Engineer: The target is a tetratricopeptide repeat protein from Lachnospiraceae, possibly a single domain of it: MFYYDQPADMVLYQGLALRELGDEKGACACFNSLLDYGERHLEDRPQVDYFAVSLPDFLVFEEDRTLADQVHCHYLMGLACFGYGRKEEASRAFRRALELDHSHLNCRIYLEMAEETAG

The starting antibody Fv, numbered sequentially along each chain, is: VH: EVQLVESGGGLVQPGRSLRLSCTASGFTISDDWMSWVRQAPGKGLEWVAEIRDELSNYHTEYAESVKGRFTISRDDSKSIVYLQMNSLRTEDTALYYCTRRVNYIDKDDDDYRNYMDVWGKGTTVTVSS VL: DIQMTQSPSSVSASVGDRVTITCRASQSTYGIVNWYQQKPGKAPKLLIYAAKKLQSGVPSRFSGSGSGTDFTLTISSLQPEDFASYFCQQTFSRRLTFGGGTKVEME

A model of the two together, with the target as the first chain:
Amino acid sequence: MFYYDQPADMVLYQGLALRELGDEKGACACFNSLLDYGERHLEDRPQVDYFAVSLPDFLVFEEDRTLADQVHCHYLMGLACFGYGRKEEASRAFRRALELDHSHLNCRIYLEMAEETAG
Amino acid sequence: EVQLVESGGGLVQPGRSLRLSCTASGFTISDDWMSWVRQAPGKGLEWVAEIRDELSNYHTEYAESVKGRFTISRDDSKSIVYLQMNSLRTEDTALYYCTRRVNYIDKDDDDYRNYMDVWGKGTTVTVSS
Amino acid sequence: DIQMTQSPSSVSASVGDRVTITCRASQSTYGIVNWYQQKPGKAPKLLIYAAKKLQSGVPSRFSGSGSGTDFTLTISSLQPEDFASYFCQQTFSRRLTFGGGTKVEME
């Protein structure tokens, strides 16, 4: 893998392309990485904290992490579920993320996609 | 016949080490996720560790209770999974199952499958003074 | 880790009874929950996956339901071969967890 900062929806599209090629295990590996990345996204943020060390990181960082983690977790869970073909669970995850952050554009886009294909 | 056979169990003192082996026959493990699940006498099931396939970069996960003490590994050419258990404690006493976990989408059903479908008979580990 | 709280821990029932076992997750599992049956001296056997899908070869008297955090296994008419222990399991998280188990025994 030459890119370490791929957007989550690029990973979804890679998995969807693999499904269309008949590589169901490869597709699942992509969707699984979305789940795994979501559970570990807190570990990826400390690299940016270099200039925030002067603040009480546990107070500010913990509160920001909790809300951002919930939105990000629900978004990634929605993408994974969408990839697995679990359209109703994907919709629930995206709606949950939108309750926490009404302006999350990608959640709105994928929610519409999940609900259109569920009919 | 698809089969998993565990070995390497026994009686050991606390603080010692033991290595469990799981040998697969009737299939090759190279495309499968492999796990260890333990069951203390008269108790429920506890997932212990898992190692994923090459496509998943052999990613490993451990239960919090064993992390740092146990190491799961695999040798796909021999179809064997190992569990190295260091710093054993009395609470590690259990029957240890080797399991195969499937993780795929059935295209015809559009159906995500994520469960343990093959289990061995287990090997007993007793940690006692 | 996601805790799976299973109840009851045991139930006494007779052949023909309807048995209901519940499992509550400490957080959402997105419906990625399985049910296993284990008879004494045997390894567990899968019954239900993805909360409500019946595994091939499992009798239709077994059914699963639920989403989010609350899941139920129902045996509509208990048979002699159904006296066993039952476990829920979530496989949504990277760290898998089982419920504590429910022993279904003859009254």

Analyst: The structures and binding effects are predictions, not measurements, and may be mistaken.

Engineer: What does heavy I29F, in CDR-H1, do?

Analyst: It is predicted to be harmless, with no clear gain. Neither isoleucine nor phenylalanine keeps contact with the target, which probably explains why the ring adds nothing. The starting sequence remains the working design.

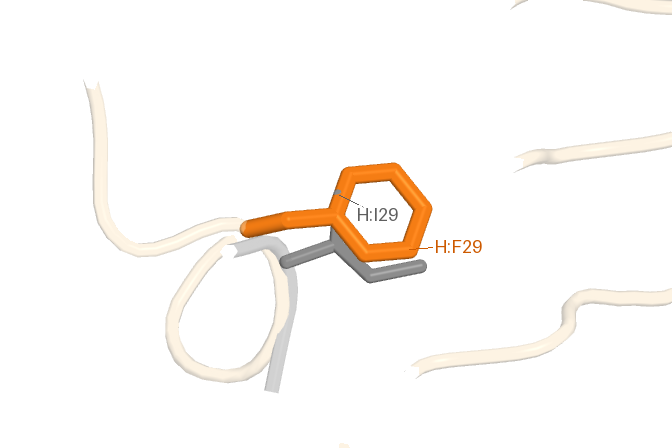
Heavy I29F, with the old side chain gray and the new one orange; target residues, blue in other close-ups, are too distant to appear. Dashes in these pictures mark polar contacts in a single prediction; the text goes by what most predictions agree on, which may be fewer bonds.

Engineer: And heavy L55A, in CDR-H2?

Analyst: Predicted binding is weaker. Leucine rests against target A29, whereas alanine seems too short to reach the target. Heavy I105 also loses its contact with target R19. Leucine stays.

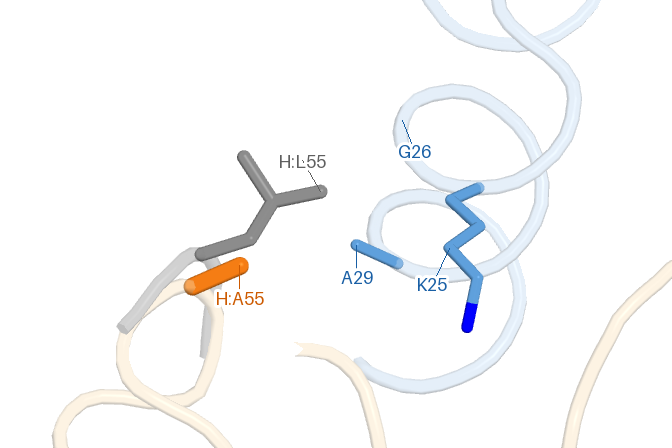
Heavy L55A beside target K25, G26 and A29.

Engineer: How does light R94Y, in CDR-L3, fare?

Analyst: It is predicted to diminish binding. Arginine forms a salt bridge with target E39, although it lies against the similarly charged target R40. Tyrosine touches both but cannot pair charges. That loss may outweigh a new salt bridge from heavy E61 to target R40 and a hydrogen bond from light Q27 to target E43. Arginine is kept.

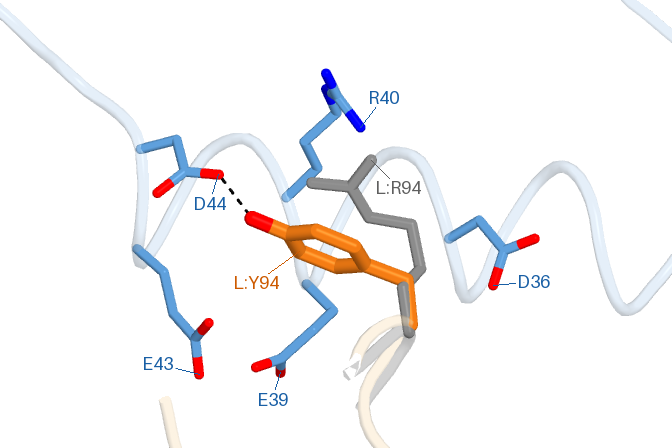
Light R94Y near target E39, R40 and E43.

Engineer: What about heavy I105Q, in CDR-H3?

Analyst: Predicted binding is much weaker, so isoleucine stays. It nestles among target R19, C28, F31 and Y84, a largely hydrophobic patch that probably suits a polar amide poorly. The variant cannot be placed reliably on the target, leaving glutamine's contacts unknown.

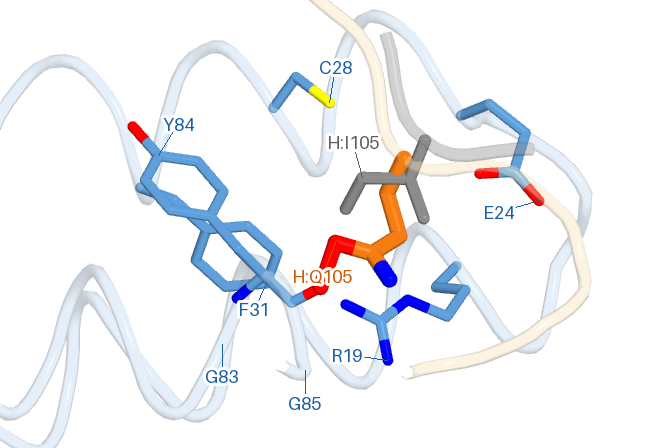
Heavy I105Q with target R19, C28, F31 and Y84.

Engineer: Suppose heavy S56N, heavy Y104T and light V33L come together.

Analyst: The combination is predicted to boost binding and becomes the working design. In CDR-H2, serine has no lasting contact, while heavy N56 lies against target A29 and hydrogen-bonds to target N32. Heavy 104 only grazes target C28 with either side chain, and light 33 stays off the target. Heavy I105 trades contact with target C28 for target E24. Asparagine offers a plausible explanation, but no mutation can be credited separately.

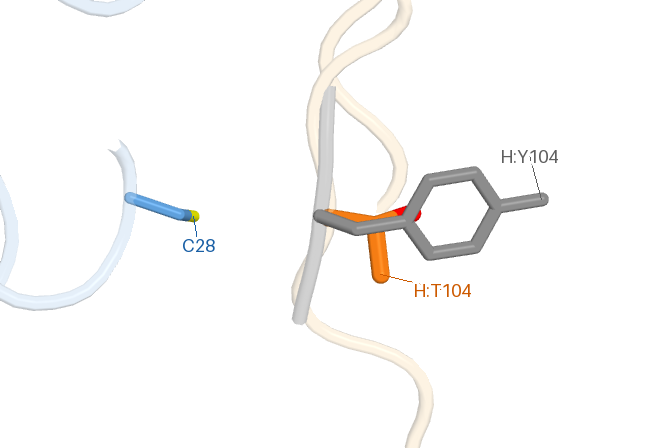
Heavy Y104T beside target C28.

Engineer: What happens with light G31R, in CDR-L1?

Analyst: It is predicted to be very harmful and is dropped. Glycine's backbone hydrogen-bonds to target R86; with arginine, no dependable binding arrangement emerges. There may be little room for a large side chain, or the loop may need glycine's flexibility.

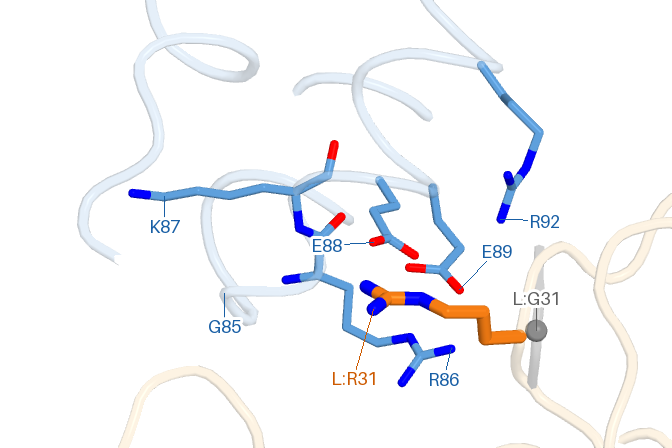
Light G31R laid onto the earlier design's pose, near target R86, E89 and R92.

Engineer: And heavy N56F?

Analyst: Predicted binding is about unchanged. Phenylalanine gives up the hydrogen bond to target N32 but lies against both that residue and target A29. Gains elsewhere may compensate: heavy D53 pairs with target K25, heavy Y112 hydrogen-bonds to target N32, and heavy I105 regains target C28. The working design keeps asparagine.

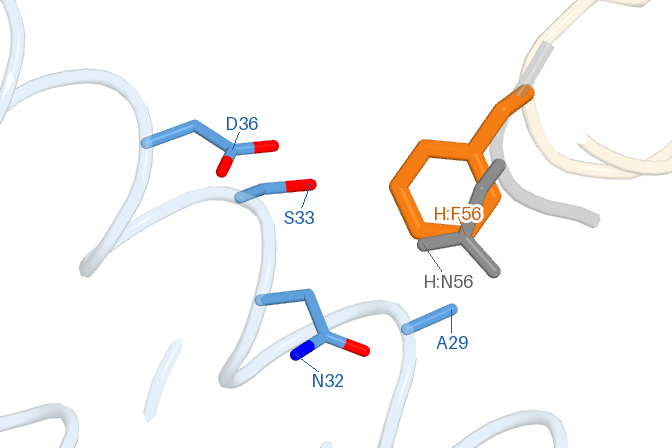
Heavy N56F with target A29, N32, S33 and D36.

Engineer: What does light G31H do?

Analyst: It is predicted to weaken binding greatly. In place of glycine's backbone bond, histidine hydrogen-bonds to target R86 and leans on target R86 and E89, so the contacts don't explain the drop. Taken with the arginine variant, this suggests that glycine's small size or backbone freedom matters. Glycine remains.

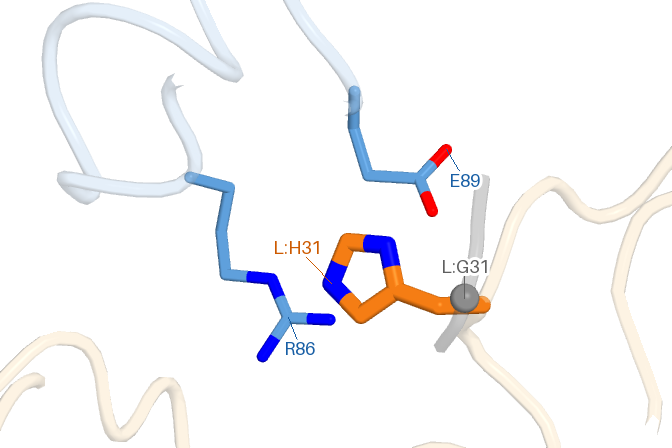
Light G31H beside target R86 and E89.

Engineer: How does heavy I105Q behave in the current working design?

Analyst: Again, predicted binding is far weaker. Isoleucine here touches target R19, E24, F31 and Y84. Glutamine retains only target Y84, adding a hydrogen bond to its backbone, and heavy K107 slips off target E24. The polar bond apparently cannot replace broad nonpolar contact, and the mutation is set aside.

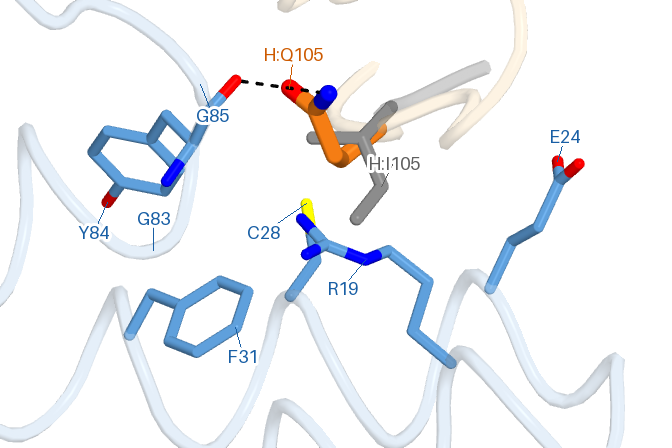
Heavy I105Q with target R19, E24, F31 and Y84.

Engineer: What about heavy D31Q with light S28D and light Y30E?

Analyst: Together they are predicted to diminish binding sharply, and none is kept. Beforehand, heavy D31 touches target K25, light S28 has no stable contact, and light Y30 lies across target M77, C81, E89 and A93, its backbone bonding to target R86. The variant's placement is too uncertain to assign contacts. Swapping that ring for a negative charge near target E89 could be costly, though the mutations aren't separated.

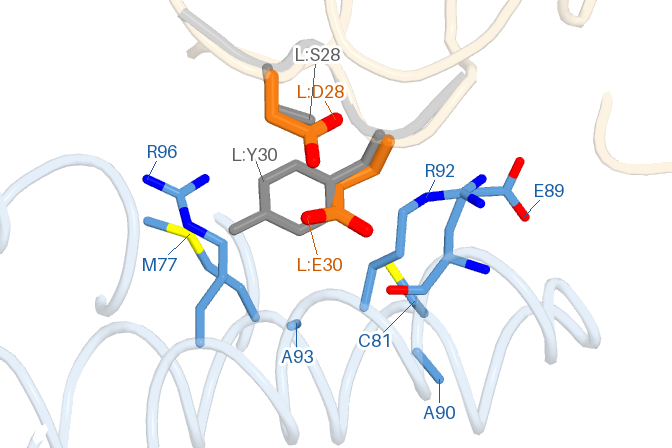
Light Y30E and S28D laid onto the earlier design's pose, near target M77, C81, E89, R92 and A93.

Engineer: And light T91V, in CDR-L3?

Analyst: It is predicted to be helpful and joins the working design. Neither residue holds a target contact, and light S93 loses its hydrogen bond to target E39, so the contacts don't account for the gain. Replacing a hydroxyl with a methyl might improve packing within the antibody.

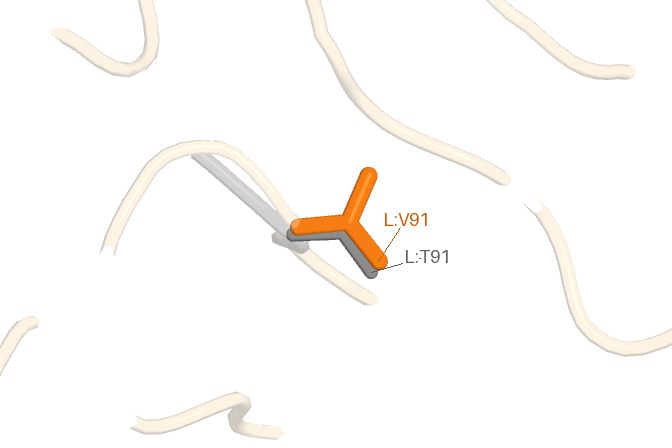
Light T91V, with no target residue near enough to draw.

Engineer: What comes of light I32P, in CDR-L1?

Analyst: Predicted binding is stronger, and proline is carried forward. It settles against target R86, where isoleucine has no persistent contact. Light S28 and the backbone of light T29 gain hydrogen bonds to target R92. Meanwhile, heavy I105 picks up target C28 and heavy D110 leaves target G85. Proline restricts the backbone, which may hold the loop in a shape that fits the target.

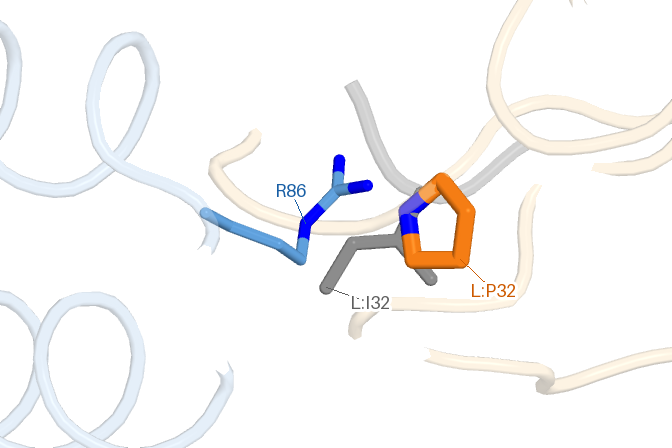
Light I32P beside target R86.

Engineer: How about W33Y, I105F and K107F together, all in the heavy chain?

Analyst: That variant is predicted to be very harmful and is discarded. Heavy 33 switches from resting on target N32 to hydrogen-bonding with it. Heavy F105 keeps target R19 and Y84 but loses target E24 and C28. Heavy F107 touches target R19 and E24, with a backbone bond to the latter, yet lacks lysine's salt bridge to target E24 and bond to the target G22 backbone.

Elsewhere, heavy N56 loses its bond to target N32 and heavy D110 its salt bridge to target R19, while heavy D31 swaps a backbone bond for a salt bridge with target K25. The rings may disrupt CDR-H3's fit and charge pairing, but no single mutation can be blamed.

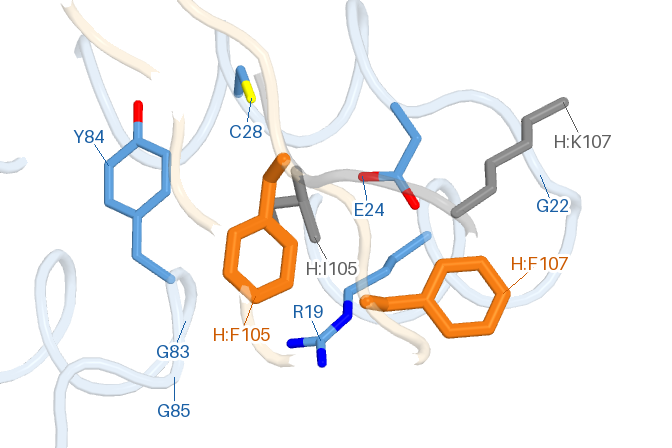
Heavy I105F and K107F with target R19, G22, E24, C28 and Y84.

Engineer: And heavy R52K with light Y30F and light F92Y?

Analyst: Predicted binding is much weaker, so the working design stands. Heavy K52 preserves the salt bridge to target D36. Light F30 keeps target M77, R92 and A93 and adds target E89, but loses target H74, tyrosine's hydrogen-bond partner. Light 92 leaves target L35 and M77 and merely brushes target E39. Heavy E61 gains a salt bridge to target R40. Removing a bonding hydroxyl and adding one at a hydrophobic patch could both hurt, though their shares are unknown.

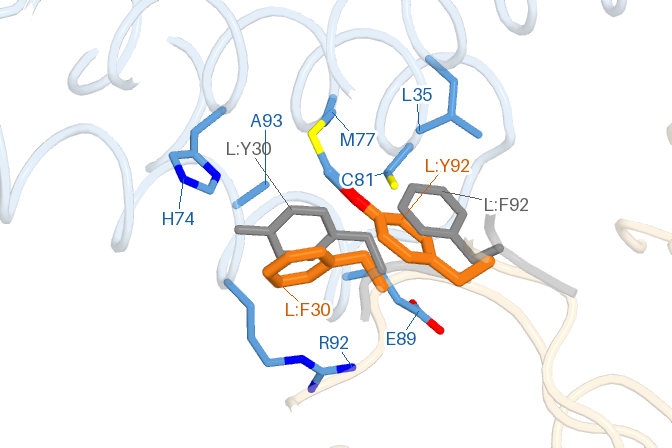
Light Y30F and F92Y with target L35, H74, M77, R92 and A93.

Engineer: What does light Y30D do alone?

Analyst: It is predicted to weaken binding severely. Aspartate touches target E89 and forms a salt bridge with target R92, but gives up target H74, M77 and A93. Heavy-chain contacts shift too, with gains at target A29 and R40 and losses at target E24 and C28. A short, charged side chain seems a poor substitute for the ring's reach and surface. Tyrosine stays.

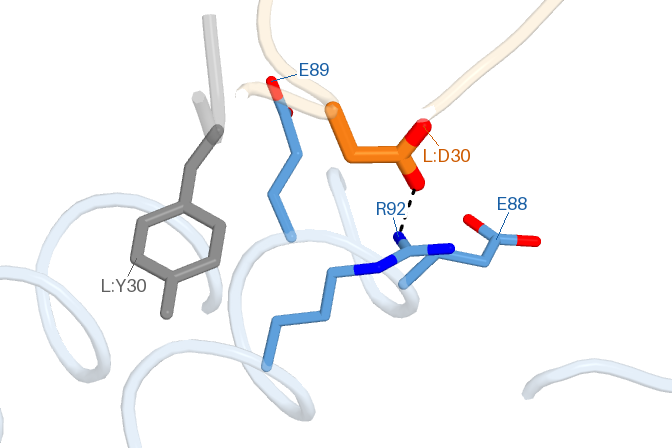
Light Y30D, with the old binder laid onto the new pose, near target E88, E89 and R92.

Engineer: Which design comes out best overall?

Analyst: The one carrying heavy S56N and Y104T with light I32P, V33L and T91V. Its predicted binding is far stronger than the start's, and its interface is modelled with confidence: VH: EVQLVESGGGLVQPGRSLRLSCTASGFTISDDWMSWVRQAPGKGLEWVAEIRDELNNYHTEYAESVKGRFTISRDDSKSIVYLQMNSLRTEDTALYYCTRRVNTIDKDDDDYRNYMDVWGKGTTVTVSS VL: DIQMTQSPSSVSASVGDRVTITCRASQSTYGPLNWYQQKPGKAPKLLIYAAKKLQSGVPSRFSGSGSGTDFTLTISSLQPEDFASYFCQQVFSRRLTFGGGTKVEME

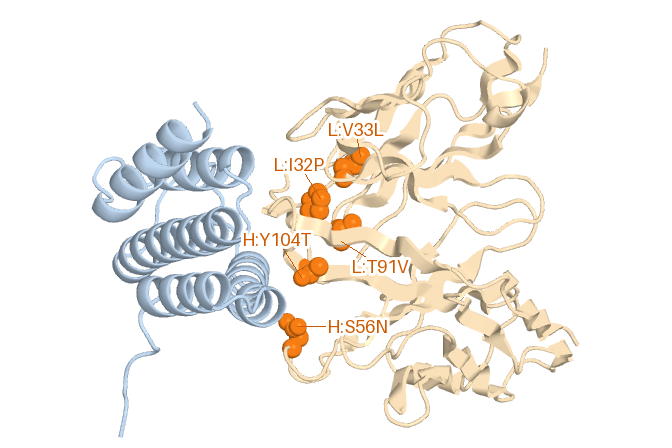
The final complex, with the target pale blue, the binder pale orange and side chains that differ from the start as orange spheres.

Engineer: So what does this target want from a binder?

Analyst: The predictions most clearly favor a branched hydrophobic residue at heavy 105 against target C28 and Y84, and tyrosine at light 30 reaching target H74 and M77. Beside that tyrosine, they favor glycine at light 31 and proline at light 32. They also prefer leucine at heavy 55, valine at light 91 and arginine at light 94, while heavy 56 accepts asparagine or phenylalanine.

Support for heavy K107 pairing with target E24, and light F92 covering target L35 and M77, is less direct because it comes from combined mutations. The predictions argue against glutamine at heavy 105, acidic residues at light 30 and bulk at light 31, even where these offer a new hydrogen bond or salt bridge.